# Fitting a minibinder to a putative stress protein from Robiginitalea

Let's begin with the surface our binder covers. The target, a putative general stress protein from Robiginitalea, offers a greasy N-terminal loop, a helix bearing both hydrophobic side chains and arginines, and a polar patch with serine, glutamine and histidine.

Here is the target: MGIANMFGNLFGSGDNTEGESRGGFPWNNLEDPEGEALFNAVAEGGLQVVFKHSNSCGISRIMLGRFQGLWPAGAAEFFLIDVKRNRPLSDLVAGRFGCTHQSPQVLVIRDGELVAHASHGAIESLDPEEFPVG

And here is the starting design, a helical binder of 77 residues: NFNIDDLNESELAFYEKHRDEMNETLSIAEKILDKIEDEKEREKFRRDAIGDFRNILEQQALDGLEFLKKEFKKLLQ

This is the structural model for those sequences.
């Protein structure tokens, strides 16, 4: 057994065979500092989930993979913020919802209000069944 | 490159407050690095681990440190 298999769960380095969602999880990747797609969706109501991710961190890659395995693709509108490339948006979101910037971090927003958040290892404890749409 | 001289006051205070756990986790990371034979994979792990430690210090994230140590220990089992 190669050493790379030992690290697959931790860093998502298993050559794209473990911890990666098949066919792509329906992320709305937020690249603008204003977060227009996110805040337009928040204004319309419903359920939005924001994942703050850092590609330079092993913990963040592990938790992104576990999140994608736990949350059904249709459970919410899903938004991804790369905090290394879009720190201004991460800070704007932190101010808007009163949730200190961290990464990895998940924010669950329902009808314009922050209803849950979790960071680091706690992300896998968020249960999508607790946040029904509707 | 992780270097204590690059830490600001709050990062250094967090490091000193949790020095034993930080140093234990760093020691485990070094043992993992010694087990990685492929140079490219070893450098990837090193960069990722440095990023994790920098993130923990910046965020003052004791829970992140505890999680990182737990995951690293699983790699050595």
């Amino acid at each position: 057994m190669g050493i790379a298999n030992m690290f697959g769960n931790l860093f998502g380095s298993g050559d794209n065979t473990e911890g990666e969602s098949r066919g792509g999880f329906p992320w709305n990747n937020l690249e603008d500092p204003e977060g227009e797609a996110l805040f337009n969706a928040v204004a319309e109501g419903g359920l939005q989930v924001v994942f703050k991710h850092s590609n330079s961190c092993g913990i963040s890659r592990i938790m992104l993979g576990r999140f994608q395995g736990l949350w059904p693709a249709g459970a919410a509108e899903f938004f991804l913020i790369d905090v290394k490339r879009n720190r201004p948006l991460s800070d704007l979101v932190a101010g808007r919802f009163g949730c200190t910037h961290q990464s990895p971090q998940v924010l669950v927003i329902r009808d314009g209000e922050l209803v849950a958040h979790a960071s680091h290892g706690a992300i896998e404890s968020l249960d999508p069944e607790e946040f029904p749409v509707g | 490159n992780f270097n204590i001289d690059d830490l600001n006051e709050s990062e250094l205070a967090f490091y000193e407050k949790h020095r034993d756990e930080m140093n234990e986790t760093l020691s485990i990371a070094e043992k993992i690095l010694d087990k990685i034979e492929d140079e490219k994979e070893r450098e990837k792990f090193r960069r990722d681990a440095i990023g994790d430690f920098r993130n923990i210090l910046e965020q003052q994230a004791l829970d992140g440190l505890e999680f990182l140590k737990k995951e690293f220990k699983k790699l050595l089992q």

Every structure and outcome we discuss is a model's prediction rather than an experimental finding. Each candidate is made from the best design so far and compared with it.

## Q59Y

The binder's Gln59, in its second helix, rests on the target's Gln102 and hydrogen-bonds to Ser103 and His120. In simulations of the complex, Q59Y is predicted to bind far less favorably than the starting design. Tyrosine hydrogen-bonds to the target's His101 instead, the binder shifts, and its Asn55 loses a hydrogen bond to target Ser103. The ring probably cannot fit the network that glutamine serves.

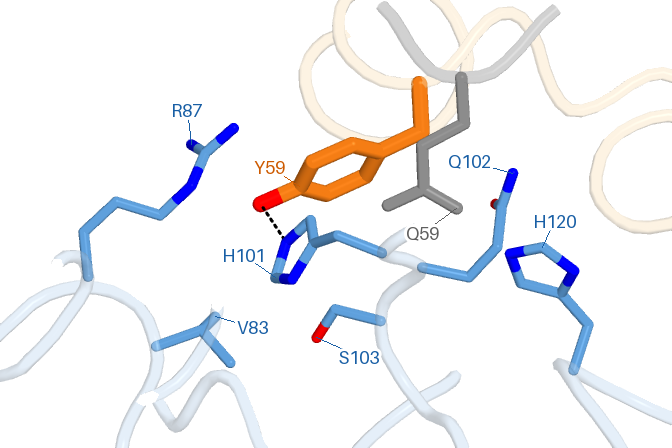
Q59Y, with the old side chain gray, the new one orange, and target residues, including His101, Ser103 and His120, blue. The close-ups each come from a single predicted structure, whose polar contacts are dashed; the text goes by what most predictions agree on, which may be fewer bonds.

## D52E and L75F

The binder's Asp52, also in the second helix, hydrogen-bonds to the backbone of target Gly58 and Ile59. Its Leu75, in the third helix, lies against target Met6, Phe7 and Leu10. Under D52E and L75F, predicted binding is far worse. No reliable complex emerges, and we cannot say which enlargement is responsible.

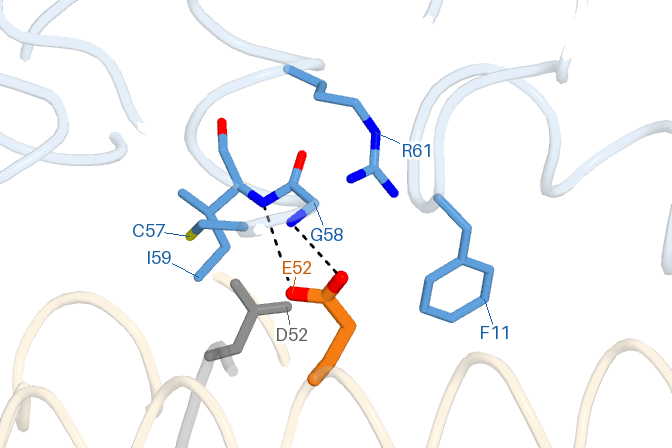
D52E beside the target's Cys57, Gly58 and Ile59.

## L75D

Now binder Leu75 changes alone, where it meets the target's N-terminal loop. The L75D form is predicted to grip far less tightly, and its placement becomes uncertain. A charged carboxylate is presumably costly to bury among hydrophobic side chains.

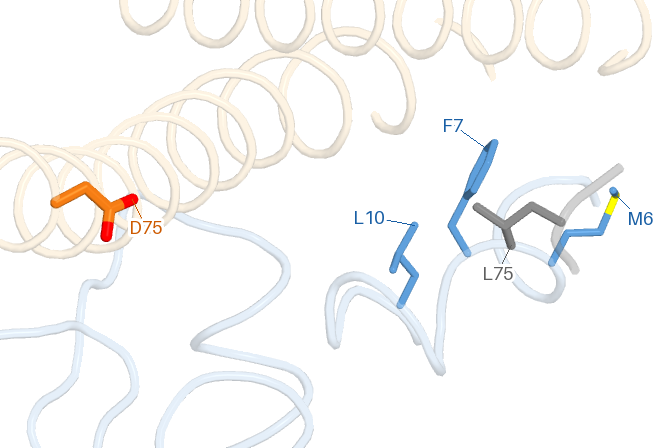
L75D, laid onto the earlier design's pose, with target Met6, Phe7 and Leu10.

## K44E and I50L

In the binder's second helix, Lys44 sits near another positive charge, the target's Arg61, while Ile50 has no lasting target contact. Put simply, K44E with I50L is expected to stick about as before, and we keep neither. Neither new residue engages the target steadily, so relieving that repulsion seems to buy little.

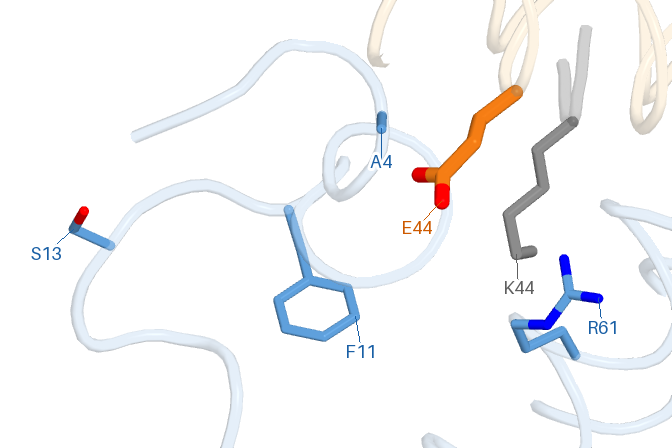
K44E with the target's Phe11 and Arg61.

## A61L and L75V

Ala61, in a binder loop, grazes target His120, and binder Leu75 leans on the target's greasy loop. In simulations, the variant with A61L and L75V is predicted to bind far less favorably, and no convincing arrangement appears. Added bulk at 61 or shortened reach at 75 could be to blame.

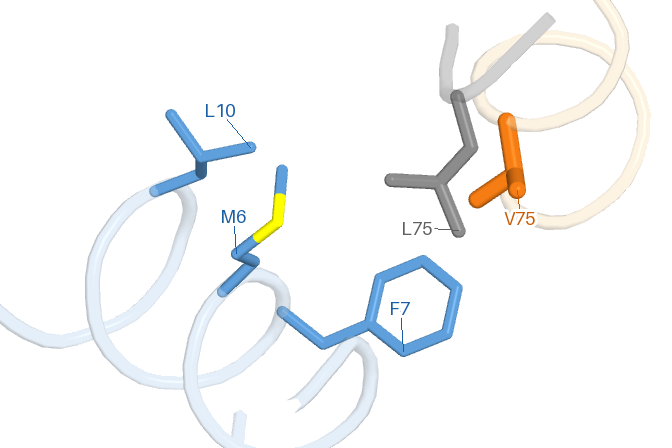
L75V with the target's Met6, Phe7 and Leu10.

## D52K and F67Y

Binder Asp52 holds the backbone at the start of the target helix, while Phe67, in the binder's third helix, covers target Ile59, Met63 and Gly121. Under D52K and F67Y, computed binding is far worse. We have no trustworthy structure and cannot separate the replacements, although lysine cannot accept hydrogen bonds as aspartate does.

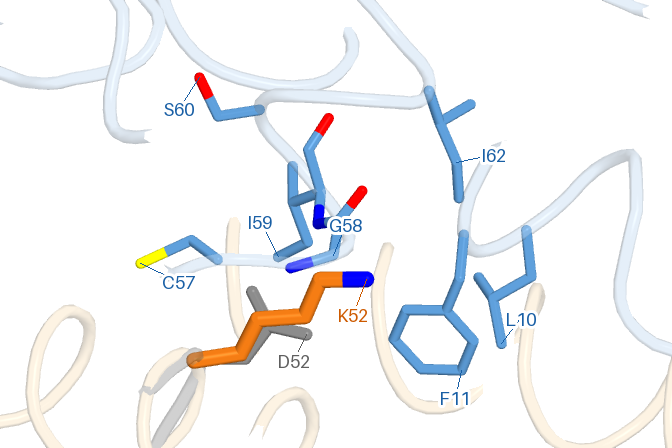
D52K, laid onto the earlier design's pose, with target Cys57, Gly58 and Ile59.

## E41I

Glu41, in the binder's second helix, only brushes target Ala4. The E41I form is predicted to grip about as tightly, so we stay with the starting design. Isoleucine reaches target Phe11, but the binder shifts, and its Phe45 and Leu75 leave target Phe7. The gain and losses may cancel.

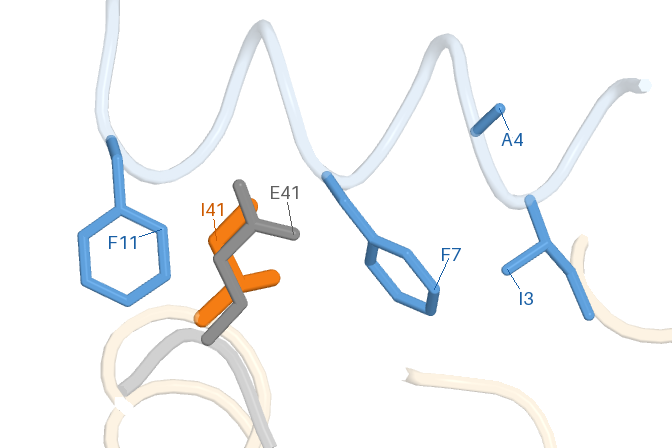
E41I with the target's Ala4, Phe7 and Phe11.

## K40R and K44F

In the same binder helix, Lys40 has no steady partner on the target, and Lys44 lies near target Arg61. Together, K40R and K44F are expected to make the binder stick more tightly, and this becomes the best design so far. Arg40 still finds no steady partner, while Phe44 lightly touches target Phe7. Swapping a repelling charge for a ring near the greasy loop may help, though the contact is thin and neither replacement is tested alone.

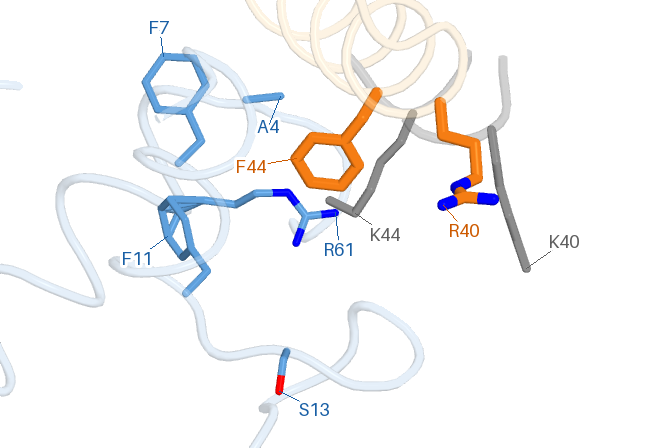
K44F and K40R with the target's Phe7, Phe11 and Arg61.

## E41Q and E71Q

In this updated binder, Glu41 rests on target Ala4, and Glu71, in the binder's third helix, forms a salt bridge with target Arg66. In simulations, the candidate with E41Q and E71Q is predicted to bind less favorably than the best design so far. Gln41 meets target Ile3, while Gln71 merely skims target Ile62 and Arg66. Giving up a salt bridge for so little is a plausible cause, though the two effects aren't separated.

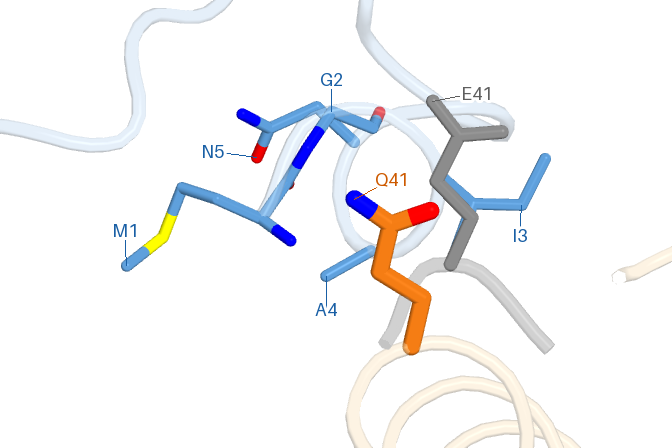
E41Q with the target's Ile3 and Ala4.

## I32V and D52E

Ile32, in the binder's first helix, just reaches target Ile3, and binder Asp52 holds the target backbone. Under I32V and D52E, modelled binding is far worse, with no dependable placement. Both candidates containing Glu52 fare badly, which suggests that one extra methylene spoils the hydrogen-bond geometry, though neither isolates it.

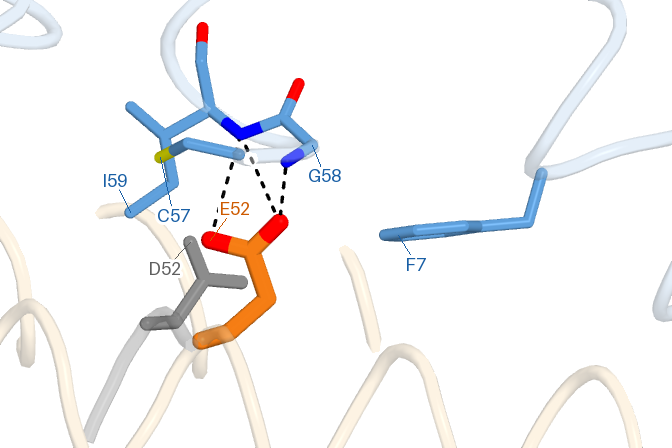
D52E with the target's Phe7, Cys57, Gly58 and Ile59.

## F67R and L75M

Binder Phe67 lies over target Ile59 and Met63, and binder Leu75 now contacts target Ile3, Met6 and Phe7. The form with F67R and L75M is predicted to grip far less tightly, and its position is unresolved. Arginine probably suits that hydrophobic patch poorly, although methionine may contribute to the loss.

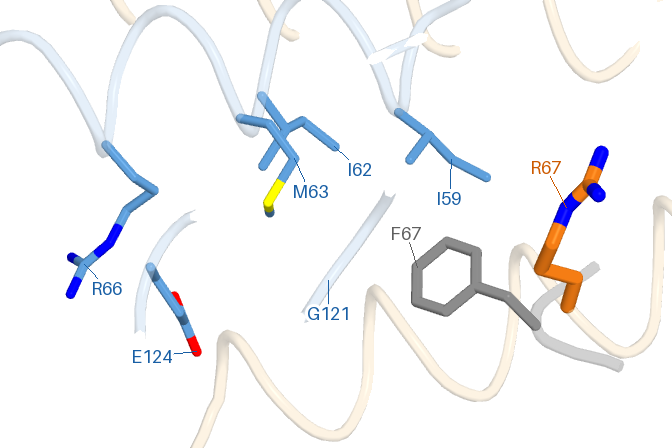
F67R with the target's Ile59, Met63 and Arg66.

## R47Y and L68F

The binder's Arg47, in the second helix, grazes target Ser56, and its Leu68, in the third, presses on target Ile59. Put simply, R47Y with L68F is expected to make it stick far less tightly. Both new rings keep the same partners, so the contacts don't explain the result.

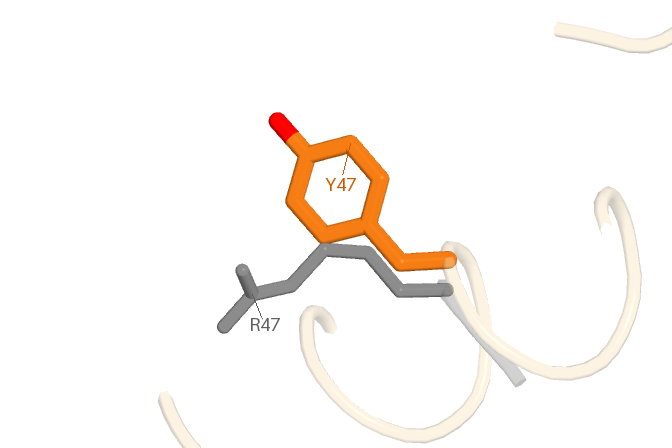
R47Y, with no target residue near enough to draw.

## D52Q

Here binder Asp52 changes by itself, beside target Cys57, Gly58 and Ile59. In simulations, D52Q is predicted to bind far less favorably, and it yields no reliable complex. Backbone NH groups at the start of a helix welcome a negative charge, and glutamine, being longer and neutral, probably serves them poorly.

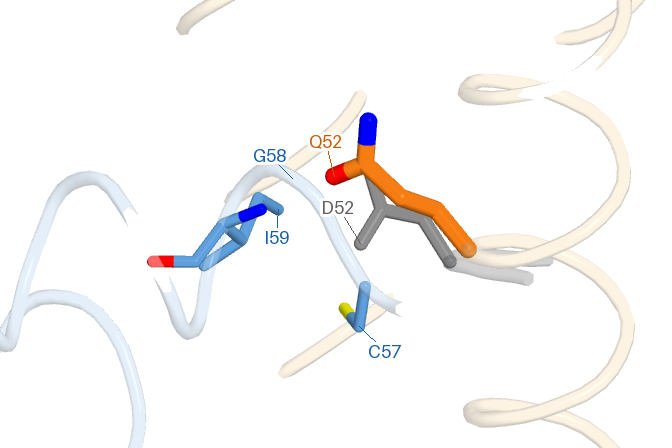
D52Q with the target's Cys57, Gly58 and Ile59.

## F67Y

This replacement adds a hydroxyl to the binder ring covering target Ile59, Met63 and Gly121. Under F67Y, predicted binding is worse. Tyrosine keeps those contacts and hydrogen-bonds to target Arg66, while the binder shifts and its Phe72 reaches target Phe7. Accommodating a polar group here may cost more than the new contacts return.

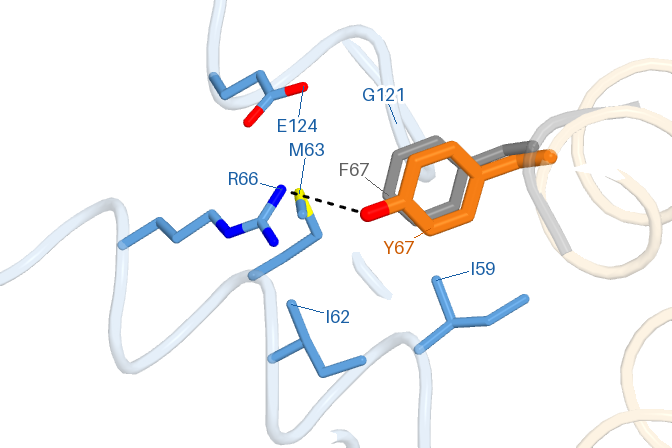
F67Y with the target's Ile59, Met63, Arg66 and Gly121.

## Q59R

We return to binder Gln59 and its hydrogen bonds with target Ser103 and His120. The Q59R form is predicted to grip far less tightly, and it cannot be placed with confidence. Glutamine's amide both donates and accepts hydrogen bonds, in a geometry that apparently neither arginine nor tyrosine reproduces.

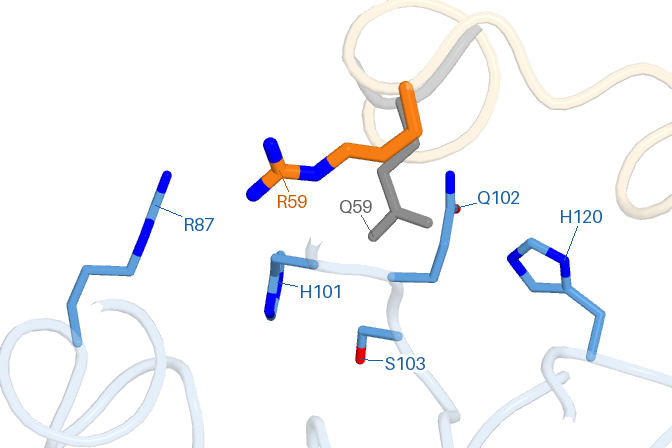
Q59R with the target's Gln102, Ser103 and His120.

## G64A

Gly64, in the binder's third helix, makes only glancing contact with target Ile59 and His120. G64A is expected to make the binder stick more tightly, so we carry it forward with K40R and K44F. Alanine settles against target His120, and binder Phe72 gains contact with target Phe7. The methyl group likely fills a small gap and may also steady the helix.

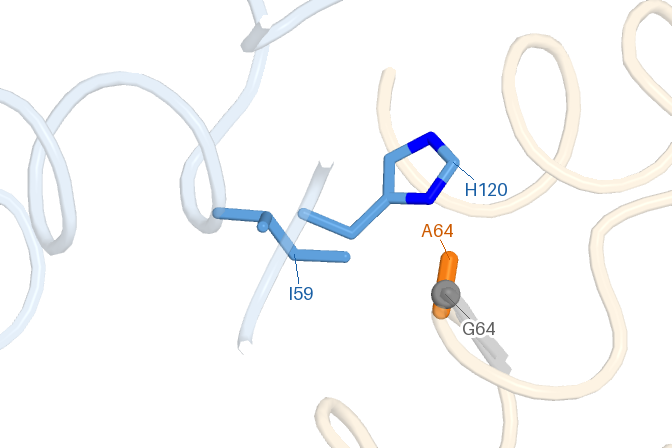
G64A with the target's Ile59 and His120.

## D48F and E71Y

Asp48, in the binder's second helix, touches target Phe7 and Gly58 and forms a salt bridge with Arg61. Binder Glu71 pairs with target Arg66. In simulations, the candidate with D48F and E71Y is predicted to bind more favorably, and we keep both replacements.

Phe48 spreads across target Phe7, Leu10, Ser56, Cys57 and Arg61. Tyr71 lies against target Met6 and Ile62 and hydrogen-bonds to the Met6 backbone. Binder Phe45 also gains target Met6, and binder Lys74 no longer sits near the like-charged target Arg66. Both salt bridges are gone, but rings that span the target's loop and helix seem to more than repay them. We cannot divide the credit.

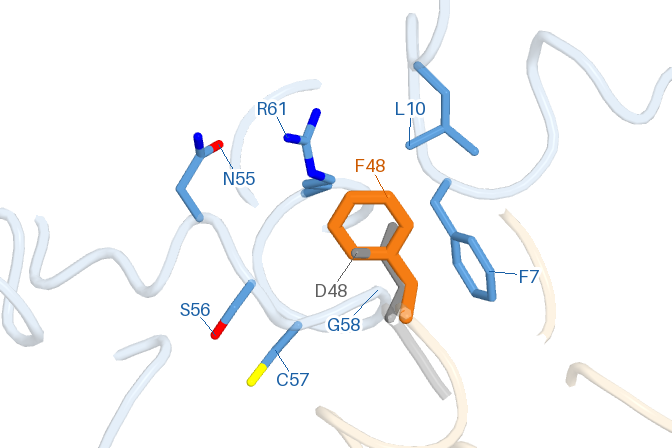
D48F with the target's Phe7, Leu10, Ser56, Cys57 and Arg61.

## K40R, K44F, D48F, G64A and E71Y together

The best design overall carries these five replacements and is predicted to bind far better than the starting design.

Its sequence is: NFNIDDLNESELAFYEKHRDEMNETLSIAEKILDKIEDEREREFFRRFAIGDFRNILEQQALDALEFLKKYFKKLLQ

Its interface is modelled with confidence, and binder Phe44 now rests against target Phe11.

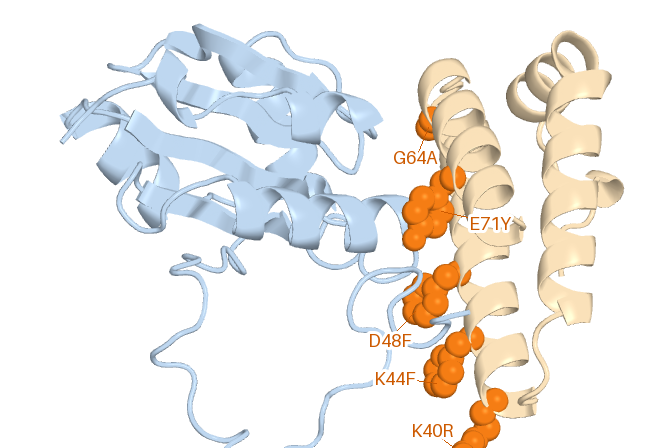
The whole final complex, with the target pale blue, the binder pale orange, and side chains that differ from the start as orange spheres.

## What this target wants from a binder

The predictions favor a precise polar center. Keep the binder's short, acidic Asp52 against the backbone of target Gly58 and Ile59, and its Asn55 and Gln59 amides at target Ser103. Beside them, binder Glu58 pairs with target Arg87 and binder Asp63 with target His120, though these two and Asn55 are never varied.

Around that center, the predictions favor hydrophobic cover from the binder: Phe67 and Leu68 over target Ile59, a small Ala64 against target His120, and Leu75 on the N-terminal loop. They also favor aromatic rings facing that loop at binder positions 44, 48 and 71, although each arrives as part of a pair.

They argue against longer side chains at binder positions 52 and 59, added polarity at 67, and a negative charge at 75. And they favor giving up the salt bridges to target Arg61 and Arg66 only when substantial packing takes their place.